# Minibinder design against a nucleotidyltransferase

The target is a nucleotidyltransferase, or possibly one domain of it. Its site is a mostly helical surface on which exposed isoleucines and aromatic side chains lie among charged and polar residues. The binder is a helical miniprotein of 88 residues.

Target sequence: MPEKSPVLYLEDILDSIEKIQKYLGDSSFDEFLENEMLIDAVIRNLEVIGEAAGHIAPEIRVKYPEIEWKKIVGLRNILIHDYSGIDLDIVWDVIKYRLNPLETNVRQVLKEEKSHEG

Starting binder sequence: MTEERRRQISEVAEDILERLPDAFEEVARERGIYDYSQEAVDQFQRGFLAGLSKAELLALVEADQEQWEAFDDRIRREAEEFLAELEQ

The predicted pose of the binder on its target:
């Protein structure tokens, strides 16, 4: 079977990052912890990011080693407990420090992959 | 909990997320298993994480080299068991 194009999955990743950033706005950690709907929305979108990354073929992933693919794919699996303090500490660190670099890298990958598809 | 502590916990969690598929892939190669799917790797990872308590995760934040080696040995052992069942 020919490889599926990564473009749609890359777009899904970007869309989900943008949704998280939009939902989070300028919320502090304390405000985040008190907003159960926001927590659920953020976690759902992190799961979408991990799932979409998992669909991207390994042959494509190896072209872009600046993205930590295994860690991103694993996001969908780290949140298997109830939303406890430790799980939410991990979530907060991801949304505060990991998403912007990821977004930048994925935008560049998407631009490069789109030029190959014409 | 401090911002530094949060980063330490998150870094340990991210390390584990990478170590699990690394160990799975290494053990699979050693056993000559090449036809596994990403779903199998995911199933292994979810199963391992379900057995990892919050106390164990927190202990890894303070773990020395010997404790990390013991944890890696556990990961490999569980990967070997998972892949042995997959071969059935």
């Amino acid at each position: 079977m020919p490889e599926k194009s990564p473009v749609l999955y890359l777009e899904d990743i970007l869309d989900s990052i943008e949704k998280i950033q939009k939902y989070l706005g300028d919320s502090s950690f304390d405000e985040f912890l008190e907003n159960e709907m926001l927590i659920d929305a953020v976690i759902r979108n992190l799961e979408v990011i991990g799932e979409a990354a998992g669909h991207i073929a390994p042959e494509i992933r190896v072209k872009y080693p600046e993205i930590e693919w295994k860690k991103i794919v694993g996001l969908r699996n780290i949140l298997i407990h109830d939303y406890s303090g430790i799980d939410l500490d991990i979530v907060w660190d991801v949304i505060k420090y990991r998403l912007n670099p990821l977004e930048t890298n994925v935008r560049q990958v998407l631009k490069e992959e789109k030029s190959h598809e014409g | 909990m401090t911002e530094e502590r949060r980063r330490q916990i998150s870094e340990v969690a991210e390390d584990i997320l990478e170590r699990l598929p690394d160990a799975f892939e290494e053990v699979a190669r050693e056993r000559g298993i090449y036809d596994y799917s990403q779903e199998a790797v995911d199933q292994f990872q979810r199963g391992f994480l379900a057995g990892l308590s919050k106390a164990e995760l927190l202990a890894l934040v303070e773990a020395d080299q010997e404790q990390w080696e013991a944890f890696d040995d556990r990961i490999r052992r569980e990967a070997e068991e998972f892949l042995a069942e997959l071969e059935q």

All structures and binding outcomes described here are computed predictions, not measurements. Each round applies changes to the working design, meaning the best design so far, and is judged against it. Residues belong to the binder unless identified as the target's.

Round 1. Asp15Leu + Lys54Val replaces a helix 1 aspartate that grazes target Lys71 and a helix 3 lysine that rests against target Ile86. The predicted effect is strongly negative, and neither change is kept. The variant cannot be placed reliably on the target, so its contacts are unknown. Valine may be too short to reach Ile86, though either change could be responsible.

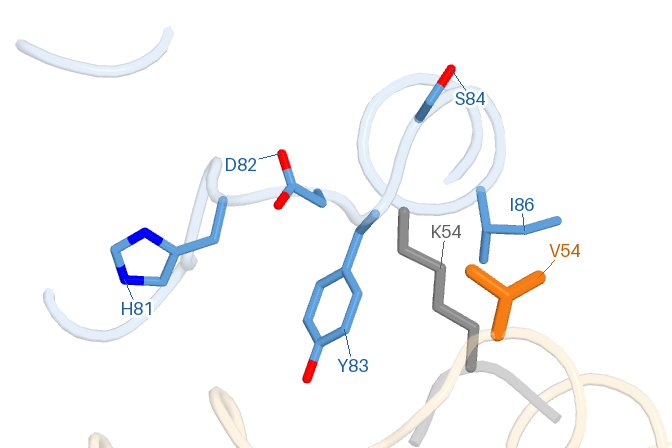
Lys54Val near target His81, Tyr83 and Ile86, with the old side chain in gray, the new one in orange and target residues in blue. The close-ups each come from a single predicted structure, whose polar contacts are dashed; the text counts only contacts that most of the models share.

Round 2. Met1Val + Leu57Ala alters the first residue, which touches target Asp89, and a helix 3 leucine that meets target Ile86. The variant scores far below the working design and is dropped. No dependable bound structure emerges. Both side chains become shorter, so lost packing is a plausible cause.

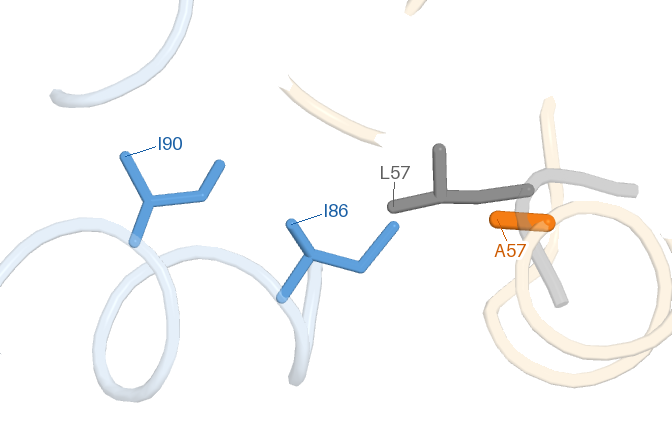
Leu57Ala beside target Ile86 and Ile90.

Round 3. In Arg7Leu + Leu49Tyr, the original arginine lies against target Tyr97 from helix 1, and the leucine contacts target Asn77, Ile78 and Ile80 from helix 2. The result is a poorer predicted binder and is set aside. Its position on the target is uncertain, so contacts cannot explain the decline.

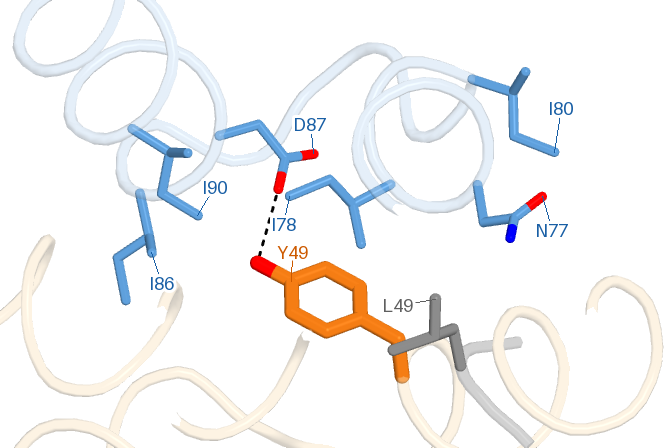
Leu49Tyr with target Asn77, Ile78 and Ile80.

Round 4. Glu14Ala + Asp22Glu changes two acidic residues of helix 1. Glu14 touches target Lys71 and forms a salt bridge with target Arg98, but also sits near the like charges of target Glu68 and Asp93. Asp22 pairs with target Lys70. The combination is predicted to destabilize the complex greatly and is discarded. The binding mode is unresolved. Alanine would remove any repulsion at position 14, but probably gives up the packing along with the salt bridge.

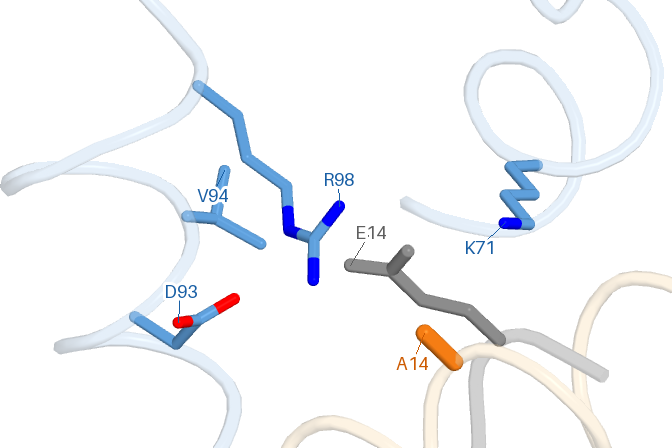
Glu14Ala among target Lys71, Asp93, Val94 and Arg98.

Round 5. Leu17Trp + Gln38Tyr introduces two aromatic side chains. Leu17 in helix 1 lies over target Gly74 and Ile78, while Gln38 in helix 2 only skims target Gly54, Arg61 and Val73. The pair is predicted to be very damaging and is not retained. No trustworthy placement is found. A glycine leaves a shallow hollow on a helix, and tryptophan may be too large for this one.

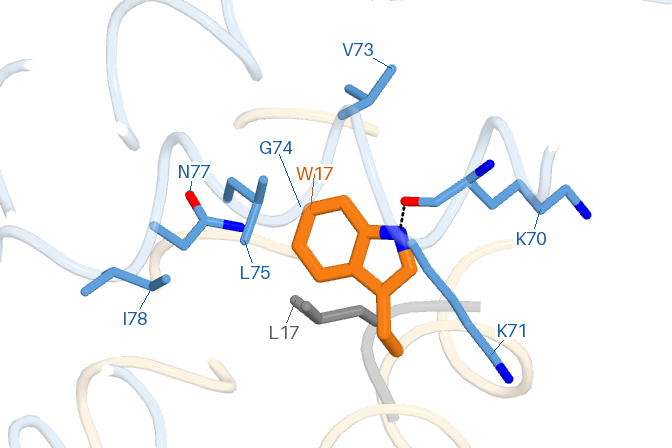
Leu17Trp facing target Gly74, Leu75 and Ile78.

Round 6. Glu14Asp + Leu49Met shortens the acid that pairs with target Arg98 and replaces the leucine beside target Asn77, Ile78 and Ile80. This is a much poorer predicted binder, so the starting design stays in place. The bound arrangement is uncertain. Aspartate may keep the repulsion from the target's nearby acids while reaching Arg98 less easily.

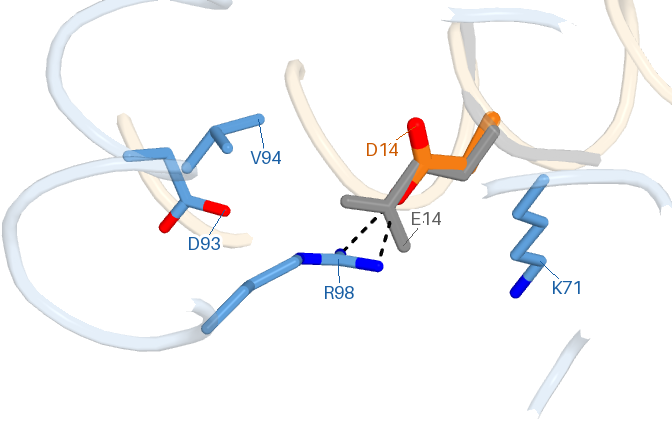
Glu14Asp near target Lys71, Asp93 and Arg98.

Round 7. Glu14Leu + Leu58Glu removes the charge lying among target Glu68, Asp93 and Arg98, and adds one where helix 3 touches target Ile86. The variant scores far above the working design and replaces it, carrying both changes forward. Leu14 fits against target Lys71, Val94 and Arg98, whereas Glu58 hardly reaches Ile86. Leucine probably relieves repulsion while covering the valine and the hydrocarbon stems of the two basic residues. That could outweigh the lost salt bridge, although a contribution from Glu58 cannot be excluded.

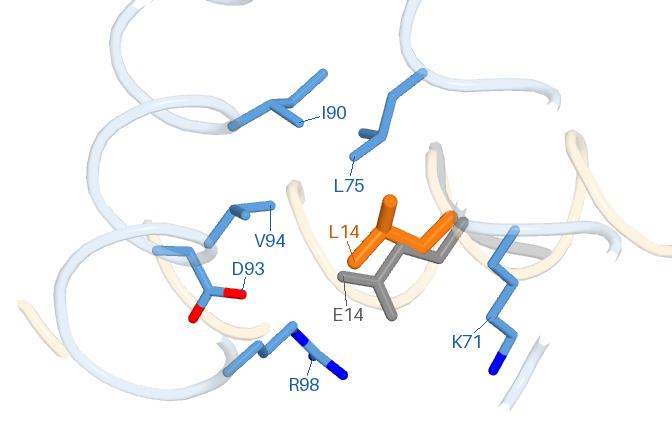
Glu14Leu with target Lys71, Val94 and Arg98.

Round 8. Leu17Ala + Ala50Ser trims the leucine that now contacts target Gly74, Leu75 and Ile78, and adds a hydroxyl where helix 2 brushes target His81. The predicted effect is large and negative, and the pair is rejected. Ala17 still meets Gly74 and Ile78 but not Leu75, and Ser50 grazes target Ile80. Pro21 loses contact with target Lys70, while Glu11 gains salt bridges to target Lys71 and Arg98 and approaches the like charge of target Glu68. Thinner packing at position 17 is a likely cost.

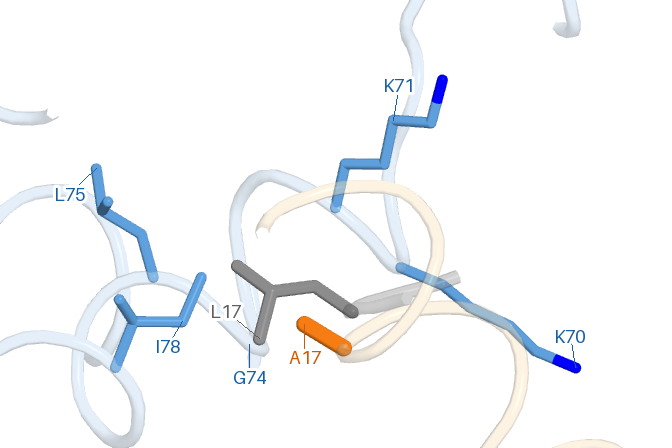
Leu17Ala opposite target Gly74, Leu75 and Ile78.

Round 9. Ser10Glu + Leu17Phe enlarges two helix 1 residues. Ser10 touches target Ile90 and hydrogen-bonds to target Asp93, and Leu17 covers the patch around target Gly74. The changes are predicted to destabilize the complex severely and are left behind. The variant has no reliable bound structure. Glutamate would put a negative charge next to Asp93, and phenylalanine may fit the patch poorly.

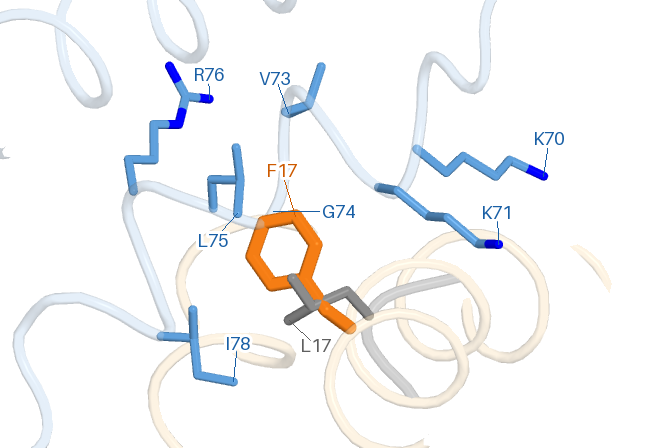
Leu17Phe, with the variant laid onto the earlier design's pose, near target Gly74, Leu75 and Ile78.

Round 10. Glu3Trp + Ala13Leu adds bulk to helix 1, where Glu3 both touches and hydrogen-bonds to target Tyr97 and Ala13 meets target Ile90. The variant scores below the working design and is not adopted. Trp3 contacts target Phe29 and Trp92 in place of Tyr97, Leu13 reaches target Ile78 as well as Ile90, and Leu14 also touches Ile90. However, Ser10 loses its hydrogen bond to target Asp93, and Leu49 parts from Ile78. The added nonpolar contact apparently does not repay these losses.

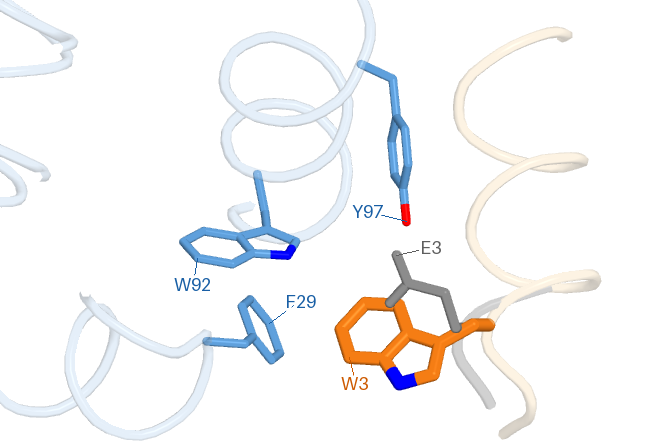
Glu3Trp with target Phe29, Trp92 and Tyr97.

Round 11. Arg6His + Ser53Val replaces a helix 1 arginine that lies against target Phe29 and forms a salt bridge with target Asp89, along with a loop serine that skims target Tyr83. The pair is predicted to be tolerated, scoring about level with the working design, which stays as it is. His6 keeps the Phe29 contact and hydrogen-bonds to Asp89, while Val53 makes no lasting contact. A new salt bridge from Lys54 to target Asp89 may compensate for the one lost.

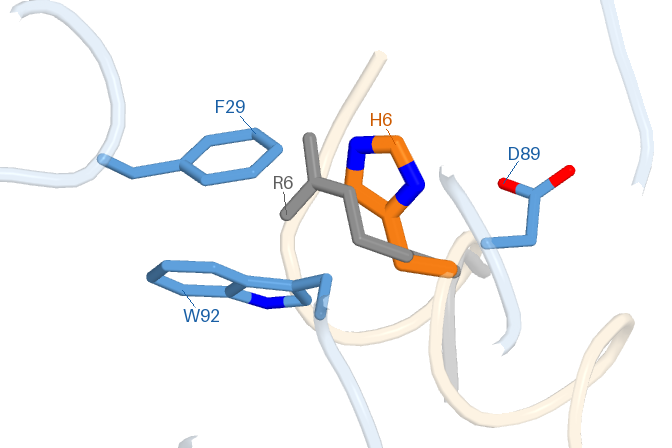
Arg6His beside target Phe29, Asp89 and Trp92.

Round 12. Glu3Phe + Leu52Val exchanges the hydrogen-bond partner of target Tyr97 and a loop leucine in faint contact with target Tyr83. The outcome is a far poorer predicted binder, which is dropped. Phe3 still rests on Tyr97 but cannot form the hydrogen bond. Val52 grazes target His81 and Tyr83, and Leu49 gains a backbone hydrogen bond to His81. Losing the polar interaction at position 3 may matter, though the contacts hardly explain so large a fall.

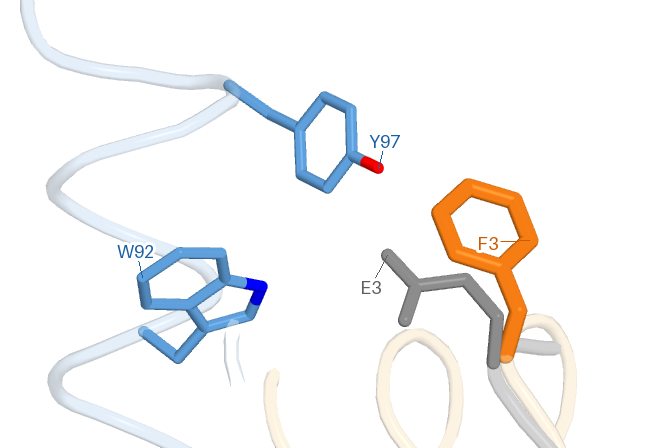
Glu3Phe near target Trp92 and Tyr97.

Round 13. Glu25Ala + Leu49Phe changes a helix 1 glutamate paired with target Lys70, and a leucine that now touches target Asn77 and Ile78 and has a backbone hydrogen bond to target Tyr83. The predicted effect is negative, and the working design is unchanged. Ala25 has no stable contact, Phe49 retains only Ile78, and Pro21 separates from Lys70. A weaker hold on that lysine is one likely cause, although the two changes are not tested separately.

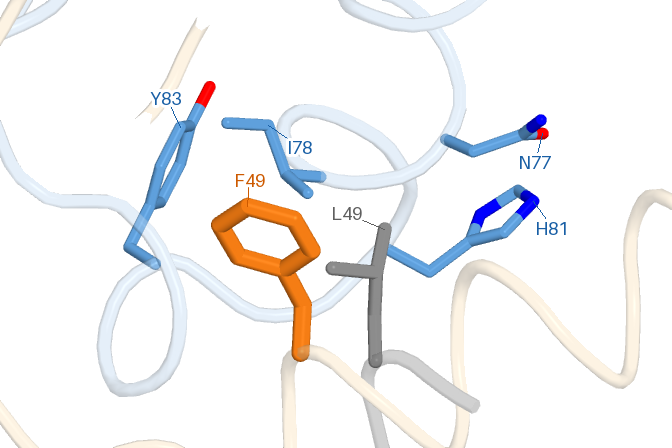
Leu49Phe with target Asn77, Ile78, His81 and Tyr83.

Round 14. Glu3Tyr + Glu25Asp replaces the glutamates that engage target Tyr97 and Lys70, respectively. Together the changes are predicted to be highly damaging, and neither is kept. Tyr3 touches Tyr97 without the hydrogen bond, and Asp25 only just reaches Lys70, with no salt bridge. This suggests that both polar interactions depend on the reach of glutamate as well as its carboxylate.

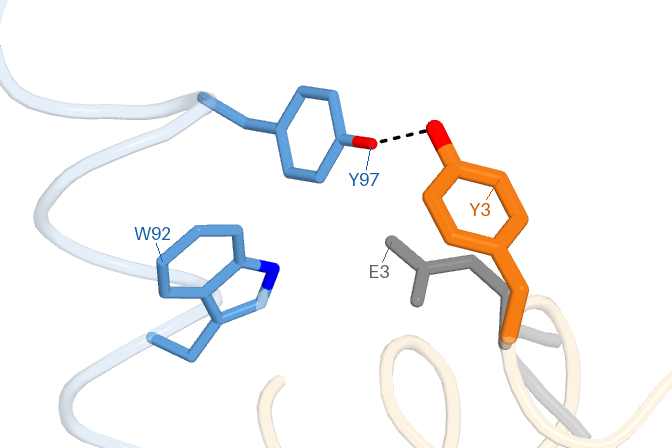
Glu3Tyr beside target Trp92 and Tyr97.

Round 15. Leu14Phe + Leu20Phe puts rings at two helix 1 positions. Leu14 sits against target Lys71, Val94 and Arg98, while Leu20 has no persistent contact with the target. The variant scores far below the working design and is discarded. Its placement is too uncertain to give contacts. Phe14 may crowd the space that leucine fills, or Phe20 may disturb the binder's own fold.

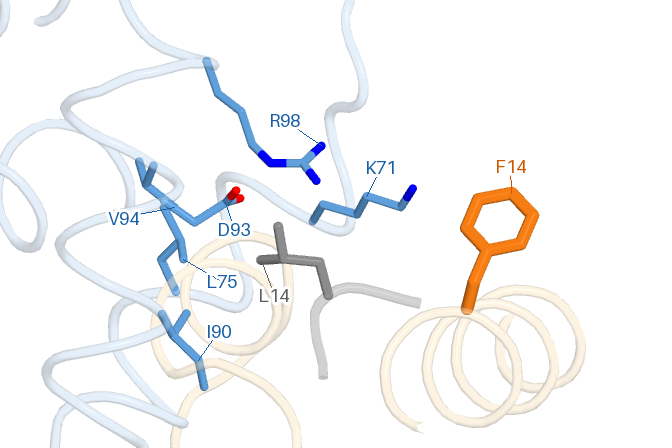
Leu14Phe, with the variant superimposed on the earlier design's pose, among target Lys71, Val94 and Arg98.

Round 16. Glu3Gln + Arg7Glu alters two residues that touch target Tyr97. In the working design, Glu3 hydrogen-bonds to that tyrosine and Arg7 forms a salt bridge with target Asp93. The pair is predicted to destabilize the complex and is not carried forward. Gln3 stays against Tyr97 but lacks the hydrogen bond, and Glu7 brings a negative charge close to Asp93. Turning an attraction into a repulsion probably contributes to the decline.

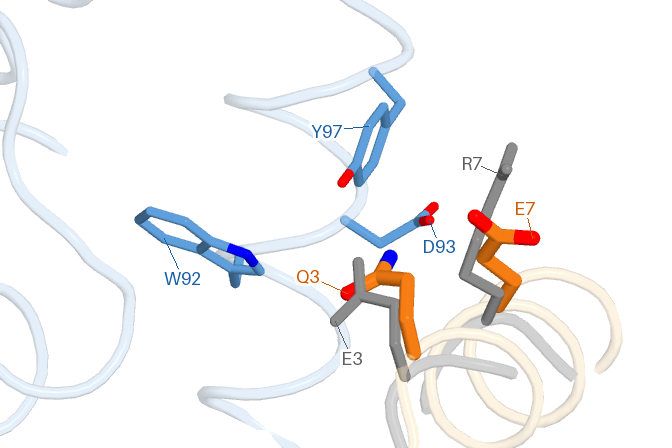
Glu3Gln + Arg7Glu with target Trp92, Asp93 and Tyr97.

Round 17. Leu17Ala + Gln38Glu shrinks the leucine on target Gly74, Leu75 and Ile78, and puts a charge where glutamine lightly brushes target Gly54, Arg61, Val73 and Arg76. The predicted effect is strongly negative, and the variant is set aside. Ala17 keeps Gly74 and Ile78, and Glu38 finds no steady partner. Arg7 loses its salt bridge to target Asp93, while Pro21 and Glu25 both disengage from target Lys70. The resemblance to round 8 suggests that leucine's bulk helps seat helix 1.

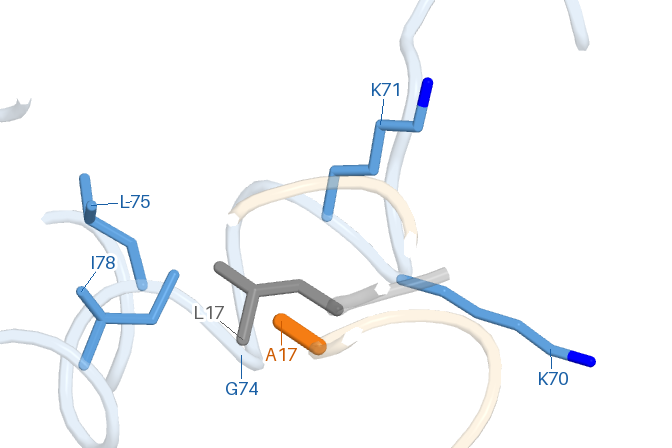
Leu17Ala near target Lys70, Gly74, Leu75 and Ile78.

Round 18. Pro21Asp + Leu49Phe replaces the helix 1 proline touching target Lys70 and the leucine that contacts target Asn77, Ile78 and Tyr83. The combination is predicted to be advantageous, and both changes enter the working design. Asp21 keeps the Lys70 contact and adds a salt bridge, Phe49 lies against target Ile78 and His81, and Leu17 no longer touches target Leu75. Because Leu49Phe also appears in the poorer variant of round 13, the difference plausibly lies in gaining an acid near Lys70 instead of losing one. Removing a proline may also steady the helix.

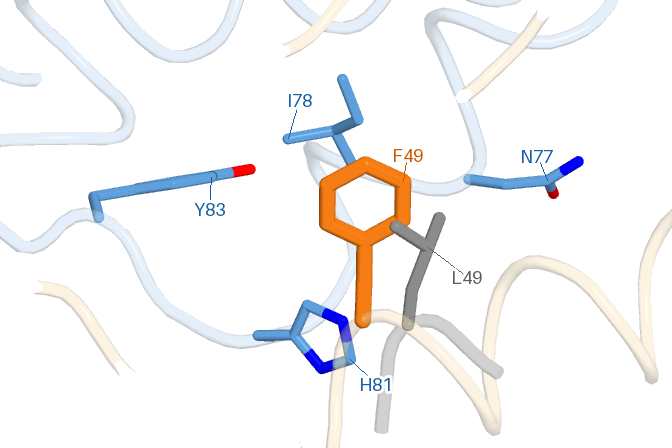
Leu49Phe beside target Asn77, Ile78, His81 and Tyr83.

Round 19. Met1Phe + Leu17Phe changes the methionine next to target Asp89 and the leucine over target Gly74 and Ile78. The variant is a much poorer predicted binder and is rejected. Both rings keep the old contacts, with Phe1 adding target Ile86 and Phe17 adding target Asn77. Arg6 and Ile9 gain contacts with target Asp93 and Ile90, respectively, and Ser10 hydrogen-bonds to target Arg98. These gains do not explain the outcome, but rounds 5 and 9 also suggest that a ring suits position 17 poorly.

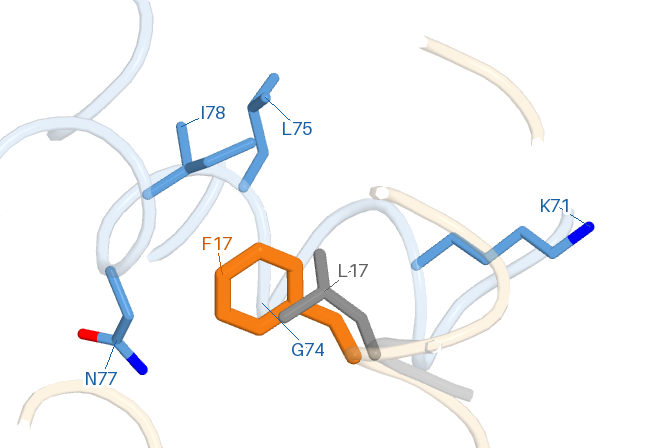
Leu17Phe facing target Gly74, Asn77 and Ile78.

The best design overall comes from round 18. It carries Glu14Leu + Pro21Asp + Leu49Phe + Leu58Glu, has a confidently modelled interface, and is a far better predicted binder than the starting design.

Final binder sequence: MTEERRRQISEVALDILERLDDAFEEVARERGIYDYSQEAVDQFQRGFFAGLSKAELEALVEADQEQWEAFDDRIRREAEEFLAELEQ

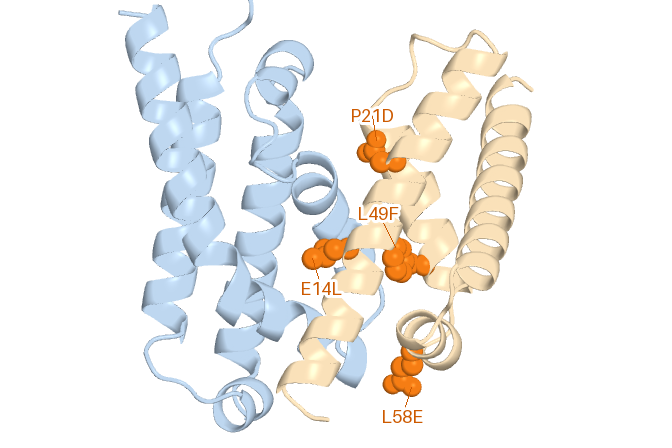
The whole final complex, with the target in pale blue, the binder in pale orange and side chains that differ from the start as orange spheres.

The predictions favor a binder whose first helix carries most of the interface, with a nonpolar middle and polar ends. Since changes always come in pairs, preferences at single positions are inferences. Leucine is the favored residue at position 14, between target Lys71 and Arg98, and at position 17, over target Gly74 and Ile78. Every variant with alanine or an aromatic ring at either position scores far lower.

At one end of that helix, the predictions favor acids around target Lys70, supplied by Asp21, Asp22 and Glu25, with Asp15 pairing with target Lys71. At the other end, they favor hydrogen bonds from Glu3 to target Tyr97 and from Ser10 to target Asp93, plus a polar partner for target Asp89 at position 6, where arginine or histidine serves. On helix 2, Asp42, Gln45 and Arg46 hydrogen-bond to target Asn77, though no round tests them, and Phe49 covers target Ile78 and His81. On helix 3, the long side chains of Lys54 and Leu57 rest against target Ile86.

The predictions disfavor acids near target Asp93 at positions 7, 10 and 14, aromatic residues at position 3, and shorter side chains at positions 25, 54 and 57. Overall, they favor matched size and charge over extra bulk, even when that bulk touches more of the target.